# Editing a minibinder against a Mesorhizobium YHS domain protein

The starting design is a helical, 75-residue minibinder set against a YHS domain-containing (seleno)protein from an unclassified Mesorhizobium. All structures and binding outcomes here come from computation, not measurement.

Target sequence: MLAAPGLARATDLINQSSDGIAIRGYDTVAYFTDAKAVKGSEEFSYTWLGATWHFASAKHRDLFASDPVKYAPQYGGYCSDAMVDGFTANANPEAWRIVEGKLYLNTSQAALLEWELNTAEEIERADFQWGVIKANLTH

Starting binder: VSFDVEDLTPEEQGPAVEAIVRILHDPALSALFSGRELDDLRRRKHALLAQDDGSAESPMARAVRRYIDEVRAAQ

Computed backbone of the complex, before any changes:
């Protein structure tokens, strides 16, 4: 029972499982089209930025493939609240919010609630921290 | 002196996260701490939130919601 507490690979650009599945297999297009957290299927997949993304339909996969930056979550899909302070934490696909056309994920409903107390300032701070993290990943 | 998040029971987690959120959100409370202490509190907050079961009814979600309701009622 003392298995390593390690989770996703540290410093992956995309928050993904050990099997390389982005965002626990959730369809990130569905957040935009259906305003819901929807589990995708391996039947409809697309490889992007070193991760396999799953979708609920061929239509959603094709939308993502046409513009992945539009439909991917901010900060590689790591928790937005933790990113404010420069930490990469695994996100819960059910803890989500779209702000000004961009998808943000959090670790939990508690994290999402706390993050919403000052969304604009926290996004600005997280954008800066993510920029630093991405720059370091070029090594 | 400080919270050691690995040692908290589930029933201690809600009050712990609520206390940290109060300190970080209320300027009068945060002014009592150094920048380094506030950064440490933020790290502890994230560690606690990462242990949460993620449900809207978790002890931590209830504690944060209670604080938000308190703040809104005072406005």
């Amino acid at each position: 029972m003392l298995a390593a507490p390690g989770l996703a690979r540290a410093t992956d650009l995309i928050n993904q499982s050990s099997d390389g599945i982005a965002i626990r297999g959730y369809d990130t297009v569905a957040y935009f089209t259906d305003a819901k957290a929807v589990k995708g299927s391996e039947e409809f997949s697309y490889t992007w930025l070193g991760a396999t993304w799953h979708f609920a339909s061929a239509k959603h996969r094709d939308l993502f493939a046409s513009d992945p930056v539009k439909y991917a979550p901010q900060y590689g899909g790591y928790c937005s609240d933790a990113m404010v302070d420069g930490f990469t934490a695994n996100a819960n696909p059910e803890a989500w919010r779209i702000v000004e056309g961009k998808l943000y994920l959090n670790t939990s409903q508690a994290a999402l609630l706390e993050w919403e107390l000052n969304t604009a300032e926290e996004i600005e701070r997280a954008d800066f921290q993510w920029g630093v993290i991405k720059a370091n990943l070029t090594h | 002196v400080s919270f050691d998040v690995e040692d908290l029971t589930p029933e201690e987690q809600g009050p712990a996260v609520e206390a940290i959120v109060r300190i970080l959100h209320d300027p009068a409370l945060s002014a009592l701490f150094s920048g380094r202490e506030l950064d440490d509190l933020r790290r502890r907050k994230h560690a606690l939130l990462a242990q949460d079961d993620g449900s809207a009814e978790s002890p931590m979600a209830r504690a944060v919601r209670r604080y938000i309701d308190e703040v809104r009622a005072a406005q």

Residues numbered above 75 are the target's, and lower numbers are the binder's unless marked otherwise. The binder's helix 3 brings R42, K45 and H46 to the acidic D81 and D85, with L49 against A110 and A111. Helices 1 and 4 meet the target helix bearing L113, E114 and L117, and the loop before helix 4 passes S108 and Q109. Each mutant is made from, and compared with, the working design, meaning the best so far.

1. Loop residue G54 grazes N92, S108 and Q109, while V64 in helix 4 rests on L113 and E114. Will G54→D and V64→R let the binder engage the target more strongly? No, less strongly, the prediction says. The mutant has no reliable placement on the target. A long, charged arginine may fit poorly against L113, though either edit could contribute.

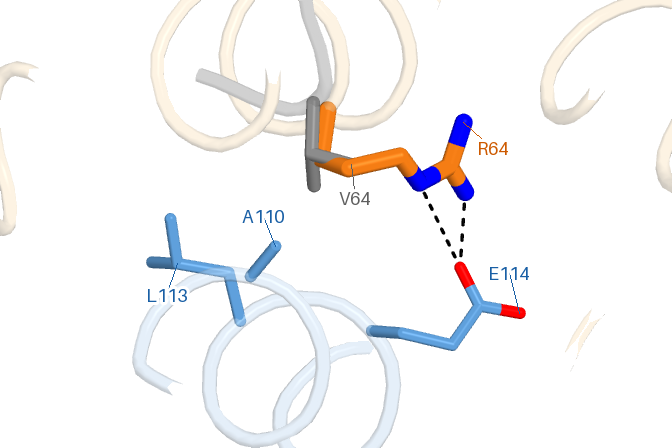
V64→R beside target A110, L113 and E114, with the old side chain gray, the new one orange and target residues blue. Here and below, any dashes link polar atoms that lie close in one sampled model; some don't hold up in repeat predictions, and the text doesn't count them.

2. H25 in helix 1 lies against L117, and G54 skims the target. Would you expect H25→Y and G54→S to help? No, predicted engagement seems unaffected. Y25 keeps L117 and hydrogen-bonds to E114, and S54 hydrogen-bonds to N92. However, V21 leaves E114 and K45 loses its salt bridge to D81, so gains and losses may cancel.

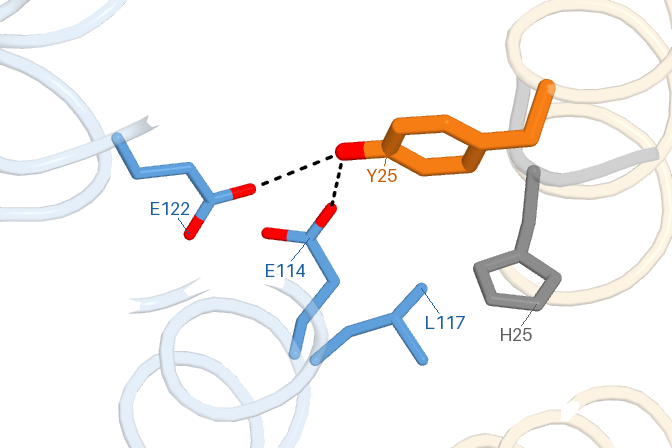
H25→Y with target E114, L117 and E122.

3. I68 in helix 4 touches L113 and L117, and G54 passes near N92. Suppose someone swapped in G54→D and I68→L. Would that be an upgrade? No, more of a wash in the model. D54 hydrogen-bonds to N92, and L68 keeps only L117. Since aspartate is tolerated here, V64→R becomes the likelier cause of the first mutant's decline.

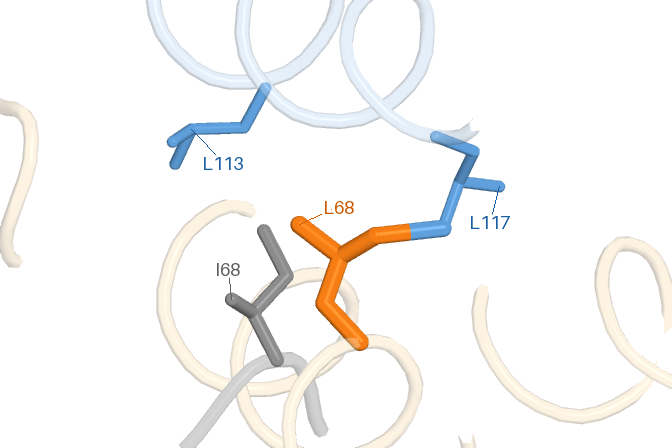
I68→L with target L113 and L117.

4. V21 in helix 1 contacts E114. R42 forms a salt bridge with D85 but sits near the like-charged R125. Is this binder improved by V21→T and R42→K? It appears not; predicted binding worsens, and no dependable pose emerges. Threonine puts a hydroxyl where a methyl group was, which may disturb nonpolar packing, but the two effects are not separated.

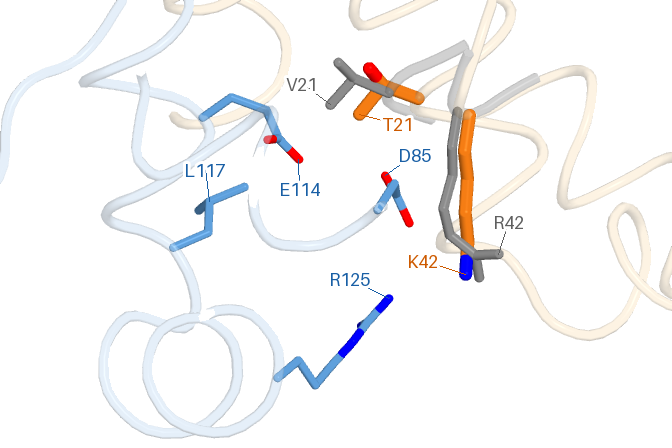
R42→K and V21→T with target D85, E114, L117 and R125.

5. G14 in helix 1 makes no lasting target contact, and V64 meets L113 and E114. Is predicted binding lower or higher after G14→A and V64→L? Neither; essentially the same. A14 stays out of the interface, and L64 shifts to A110. Another aliphatic side chain seems acceptable at 64, even with a different partner.

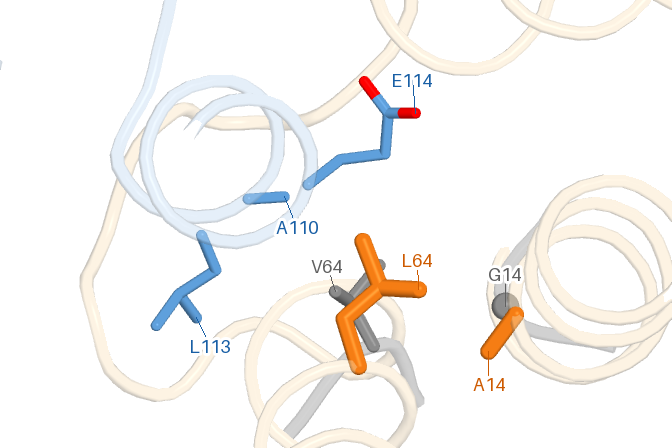
V64→L and G14→A with target A110, L113 and E114.

6. G54 lies at the fringe of the interface, and I68 spans L113 and L117. Does binding survive G54→D and I68→Q intact? Yes, it is predicted to. D54 again finds N92, while Q68 touches L117 and hydrogen-bonds to the backbone of L113. Position 68 apparently need not be strictly hydrophobic.

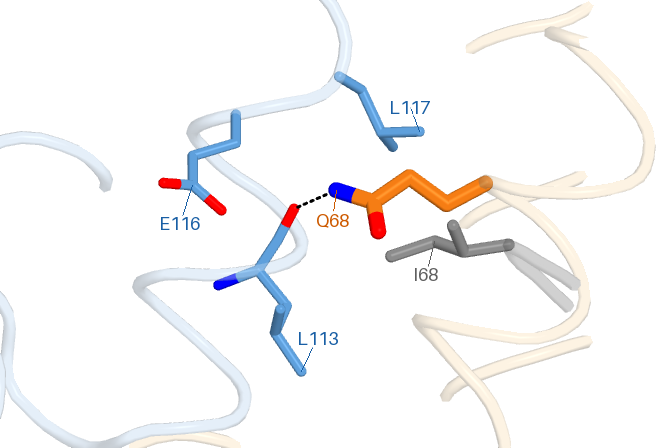
I68→Q with target L113, E116 and L117.

7. R43 leans on F87. H46 nestles among D81, A82, D85 and F87, hydrogen-bonding to D85. Will R43→K and H46→F let the binder engage more strongly? No, about as strongly, as modelled. K43 has no lasting contact, and F46 sits against A82 and A89. The ring's nonpolar contacts may make up for the lost hydrogen bond.

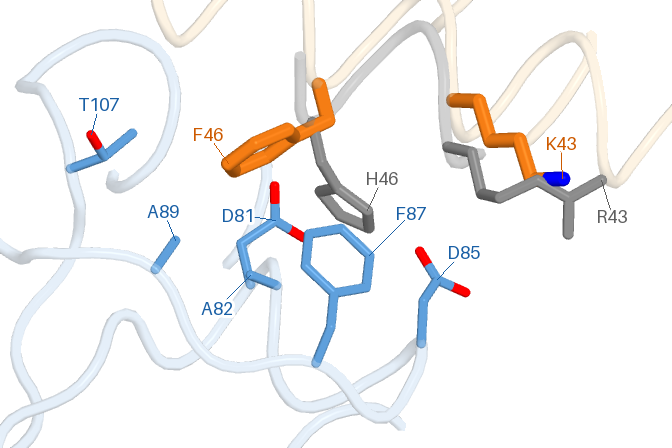
H46→F and R43→K with target D81, A82, D85, F87, A89 and T107.

8. V21 touches E114, and loop residue S55 brushes Q109. Would you expect V21→L and S55→A to help? No, computed engagement seems unaffected. Each new side chain keeps the old partner, although H25 slips off L117. Tolerance of leucine fits the idea that position 21 prefers a nonpolar group.

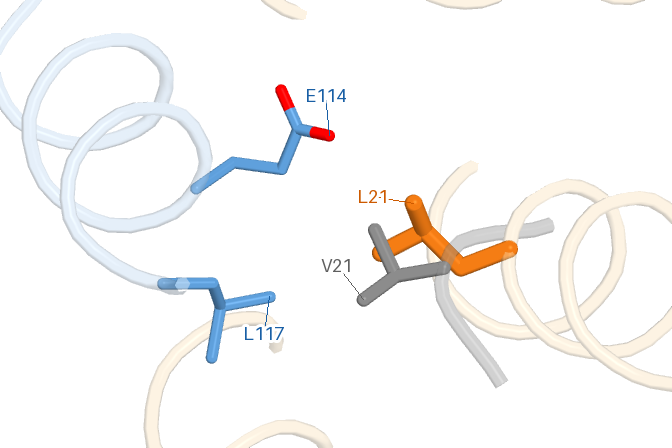
V21→L with target E114 and L117.

9. H46 sits in the patch around D85, and V64 against L113 and E114. Suppose someone swapped in H46→N and V64→Q. Would that be an upgrade? No, a predicted downgrade, with the binder's position left uncertain. The mutant replaces both a ring and an aliphatic group with polar amides, and either could cost useful packing.

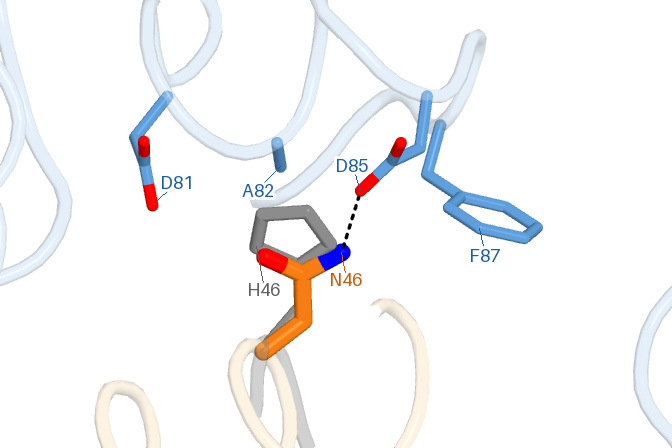
H46→N with target D81, A82, D85 and F87.

10. Loop residue A56 contacts Q109, and I68 contacts L113 and L117. Is this binder improved by A56→Q and I68→W? It appears not; the prediction hardly changes. Q56 adds a hydrogen bond to Q109, and W68 lies on E116 and L117, while the K45 bridge to D81 goes. There seems to be room for bulk at 68, but no evident reward.

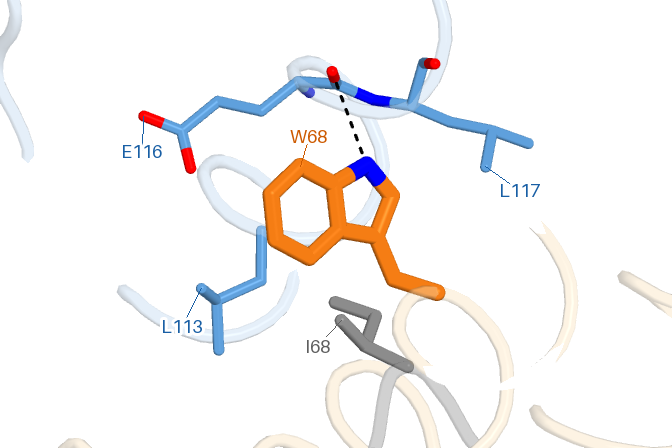
I68→W with target L113, E116 and L117.

11. K45 forms salt bridges with D81 and E114, and R65 in helix 4 lies along L113. Is predicted binding lower or higher after K45→R and R65→G? Lower. The model cannot settle on a pose. Arginine's broad tip may fit poorly between the acids, or glycine may loosen helix 4 while giving up the L113 contact.

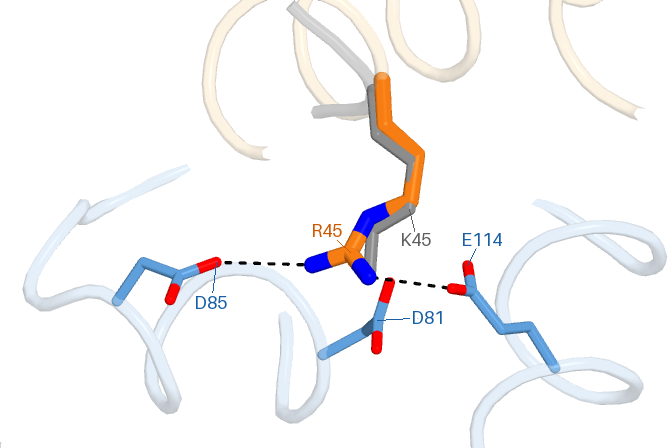
K45→R with target D81, D85 and E114.

12. S55 only skims Q109, whereas V64 sits against L113 and E114. Does binding survive S55→Y and V64→G intact? No, it is predicted to weaken, and no trustworthy pose remains. Tyrosine could contribute, but every mutant lacking an aliphatic side chain at 64 has declined, which suggests that this packing matters.

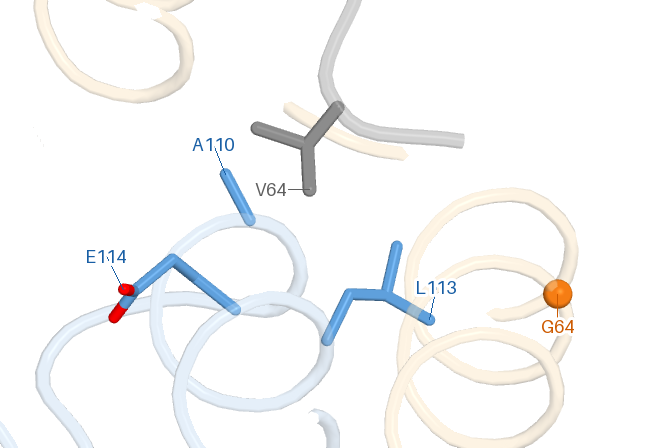
V64→G, laid onto the working design's pose, with target A110, L113 and E114.

13. R42 pairs with D85 near R125, and I68 touches L113 and L117. Will R42→K and I68→A let the binder engage more strongly? Yes, far more strongly by prediction, and this mutant becomes the working design. K42 still touches D85, but the salt bridge passes to K45. A68 just grazes L117, and G54 gains a backbone-to-backbone hydrogen bond with Q109. Smaller side chains may let the binder settle better, though neither edit is tested alone. R42→K also featured in the fourth mutant, so V21→T now looks the likelier problem there.

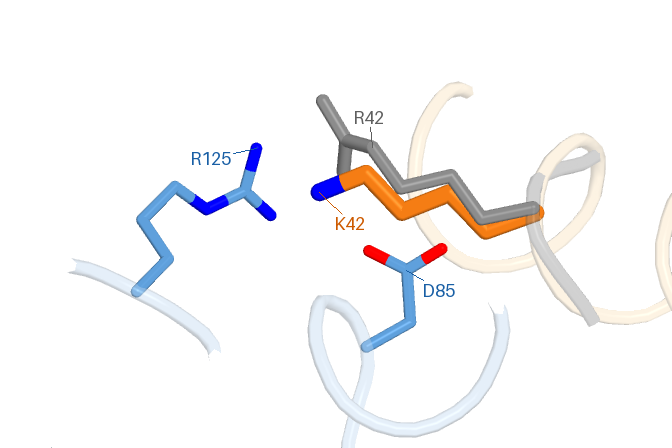
R42→K with target D85 and R125.

14. K45 now bridges D81, D85 and E114, and A56 touches Q109. Would you expect K45→R and A56→G to help? No, they should hinder engagement severely; the prediction yields no credible pose. Both mutants carrying R45 have declined, hinting that this acidic cluster suits lysine's compact tip. Both also introduce a glycine, however, so doubt remains.

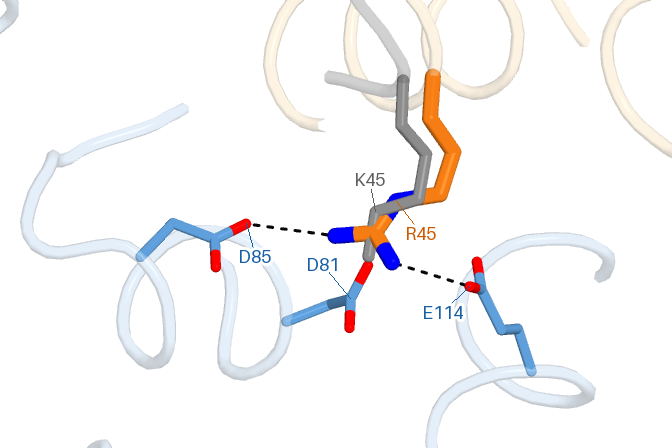
K45→R with target D81, D85 and E114.

15. A56 meets Q109, and M60 in helix 4 brushes A110. Suppose someone swapped in A56→S and M60→F. Would that be an upgrade? No, more of a wash, as computed. S56 keeps Q109, and F60 stays marginal, probably leaving its ring little to do. L49 loses A110 and A111 without an apparent cost.

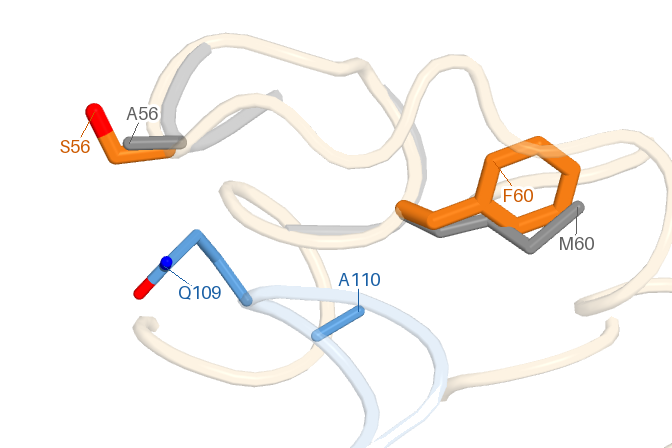
A56→S and M60→F with target Q109 and A110.

16. M60 has slight contact with A110, and R65 rests on L113. Is this binder improved by M60→P and R65→E? It appears not; predicted binding worsens greatly. P60 still grazes A110, but E65 has no stable partner, and V21 and H25 lose their hold on E114 and L117. Proline may distort helix 4, and a negative charge may be unwelcome near this acidic surface.

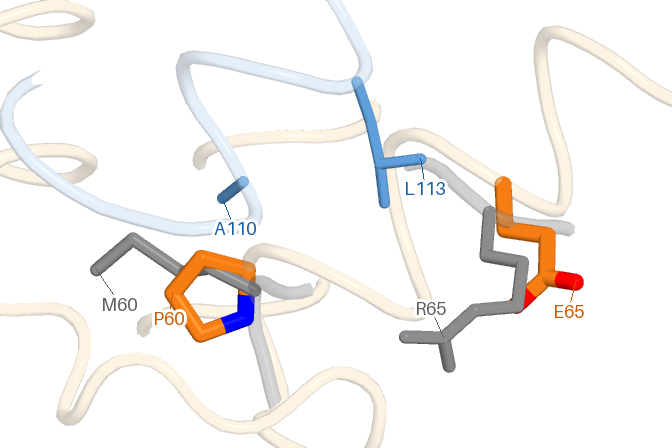
R65→E and M60→P with target A110 and L113.

17. H25 now touches L117 and hydrogen-bonds to E114 and N118, while K42 contacts D85. Is predicted binding lower or higher after H25→R and K42→R? Neither; essentially the same. R25 forms salt bridges with E114 and E122, and R42 takes back the D85 bridge from K45. That arginine can return at 42 points to I68→A as the source of the earlier gain, unless R25 is masking a loss.

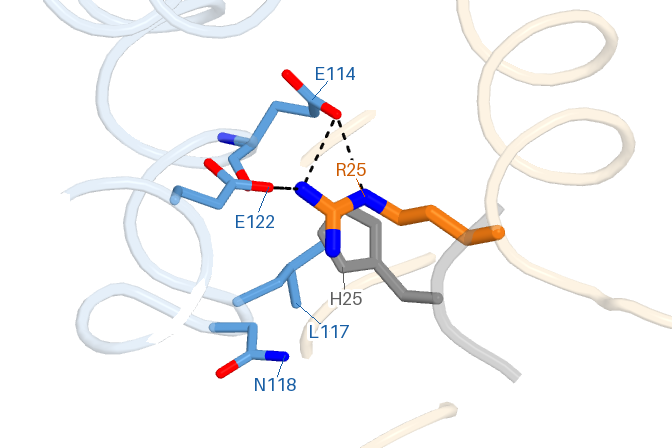
H25→R with target E114, L117, N118 and E122.

18. G54 hydrogen-bonds to Q109 through its backbone, and R65 contacts L113. Does binding survive G54→L and R65→K intact? Yes, intact in the model. L54 reaches N92, E94 and A95, while D53 takes over the backbone bond to Q109, suggesting an adaptable loop. K65 only brushes L113, so a long basic side chain may matter more than that contact.

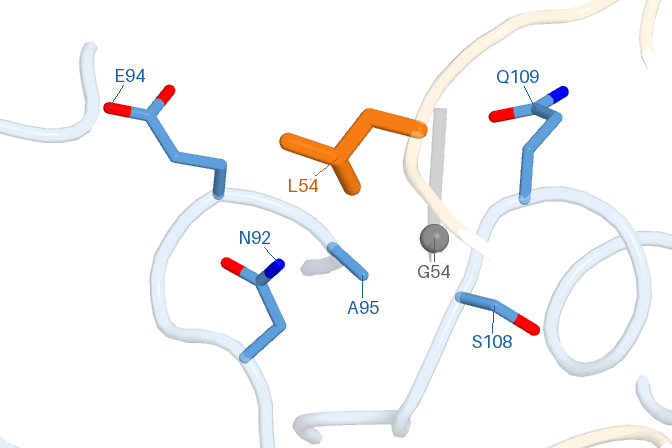
G54→L with target N92, E94, A95, S108 and Q109.

19. L49 sits on A110 and A111, and M60 grazes A110. Will L49→Y and M60→L let the binder engage more strongly? Yes, it is predicted to, and the mutant becomes the working design. Y49 keeps both alanines, adds T107 and hydrogen-bonds to E114, while L60 remains peripheral. Tyrosine plausibly suits this site by covering small side chains with its ring and offering a hydroxyl to the acid, though its effect is not isolated.

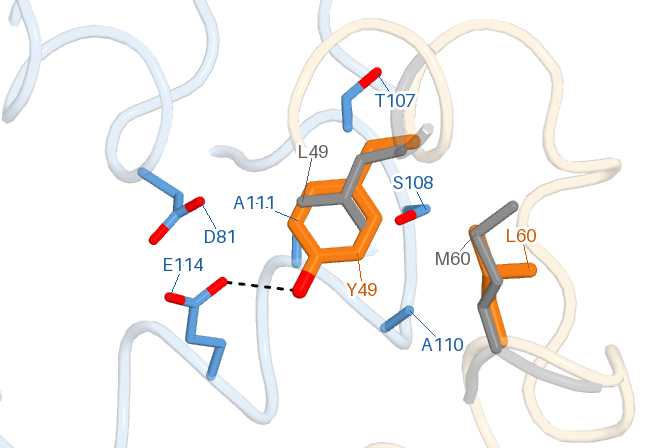
L49→Y and M60→L with target D81, T107, S108, A110, A111 and E114.

The best design carries R42→K, L49→Y, M60→L and I68→A. It is predicted to bind far better than the start, with a confidently modelled interface in which K42 and K45 both form salt bridges with D85, and Y67 lies against L117.

Final binder: VSFDVEDLTPEEQGPAVEAIVRILHDPALSALFSGRELDDLKRRKHALYAQDDGSAESPLARAVRRYADEVRAAQ

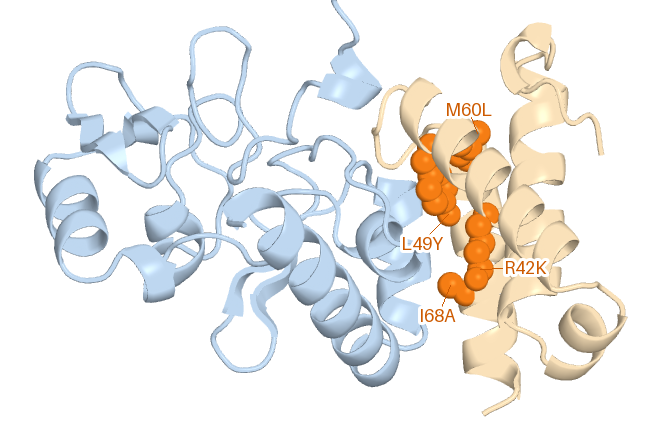
The final complex, with the target pale blue, the binder pale orange and side chains that differ from the start as orange spheres.

For the target's acidic cluster of D81, D85 and E114, the predictions favor lysine at binder position 45, supported by lysine or arginine at 42. They favor a ring at 46, histidine or phenylalanine, beside A82, and tyrosine at 49 over T107, A110 and A111. Along the target helix bearing L113, E114 and L117, they favor valine or leucine at 21 and 64, a long basic residue at 65 and a small alanine at 68. Position 25 accepts histidine, tyrosine or arginine, and the loop tolerates several substitutions, although added side-chain hydrogen bonds there bring no predicted gain.

Because the edits come in pairs, the cautions are inferences. The predictions disfavor polar residues or glycine at 64, threonine at 21, arginine at 45, asparagine at 46, proline at 60, and glycine or glutamate at 65.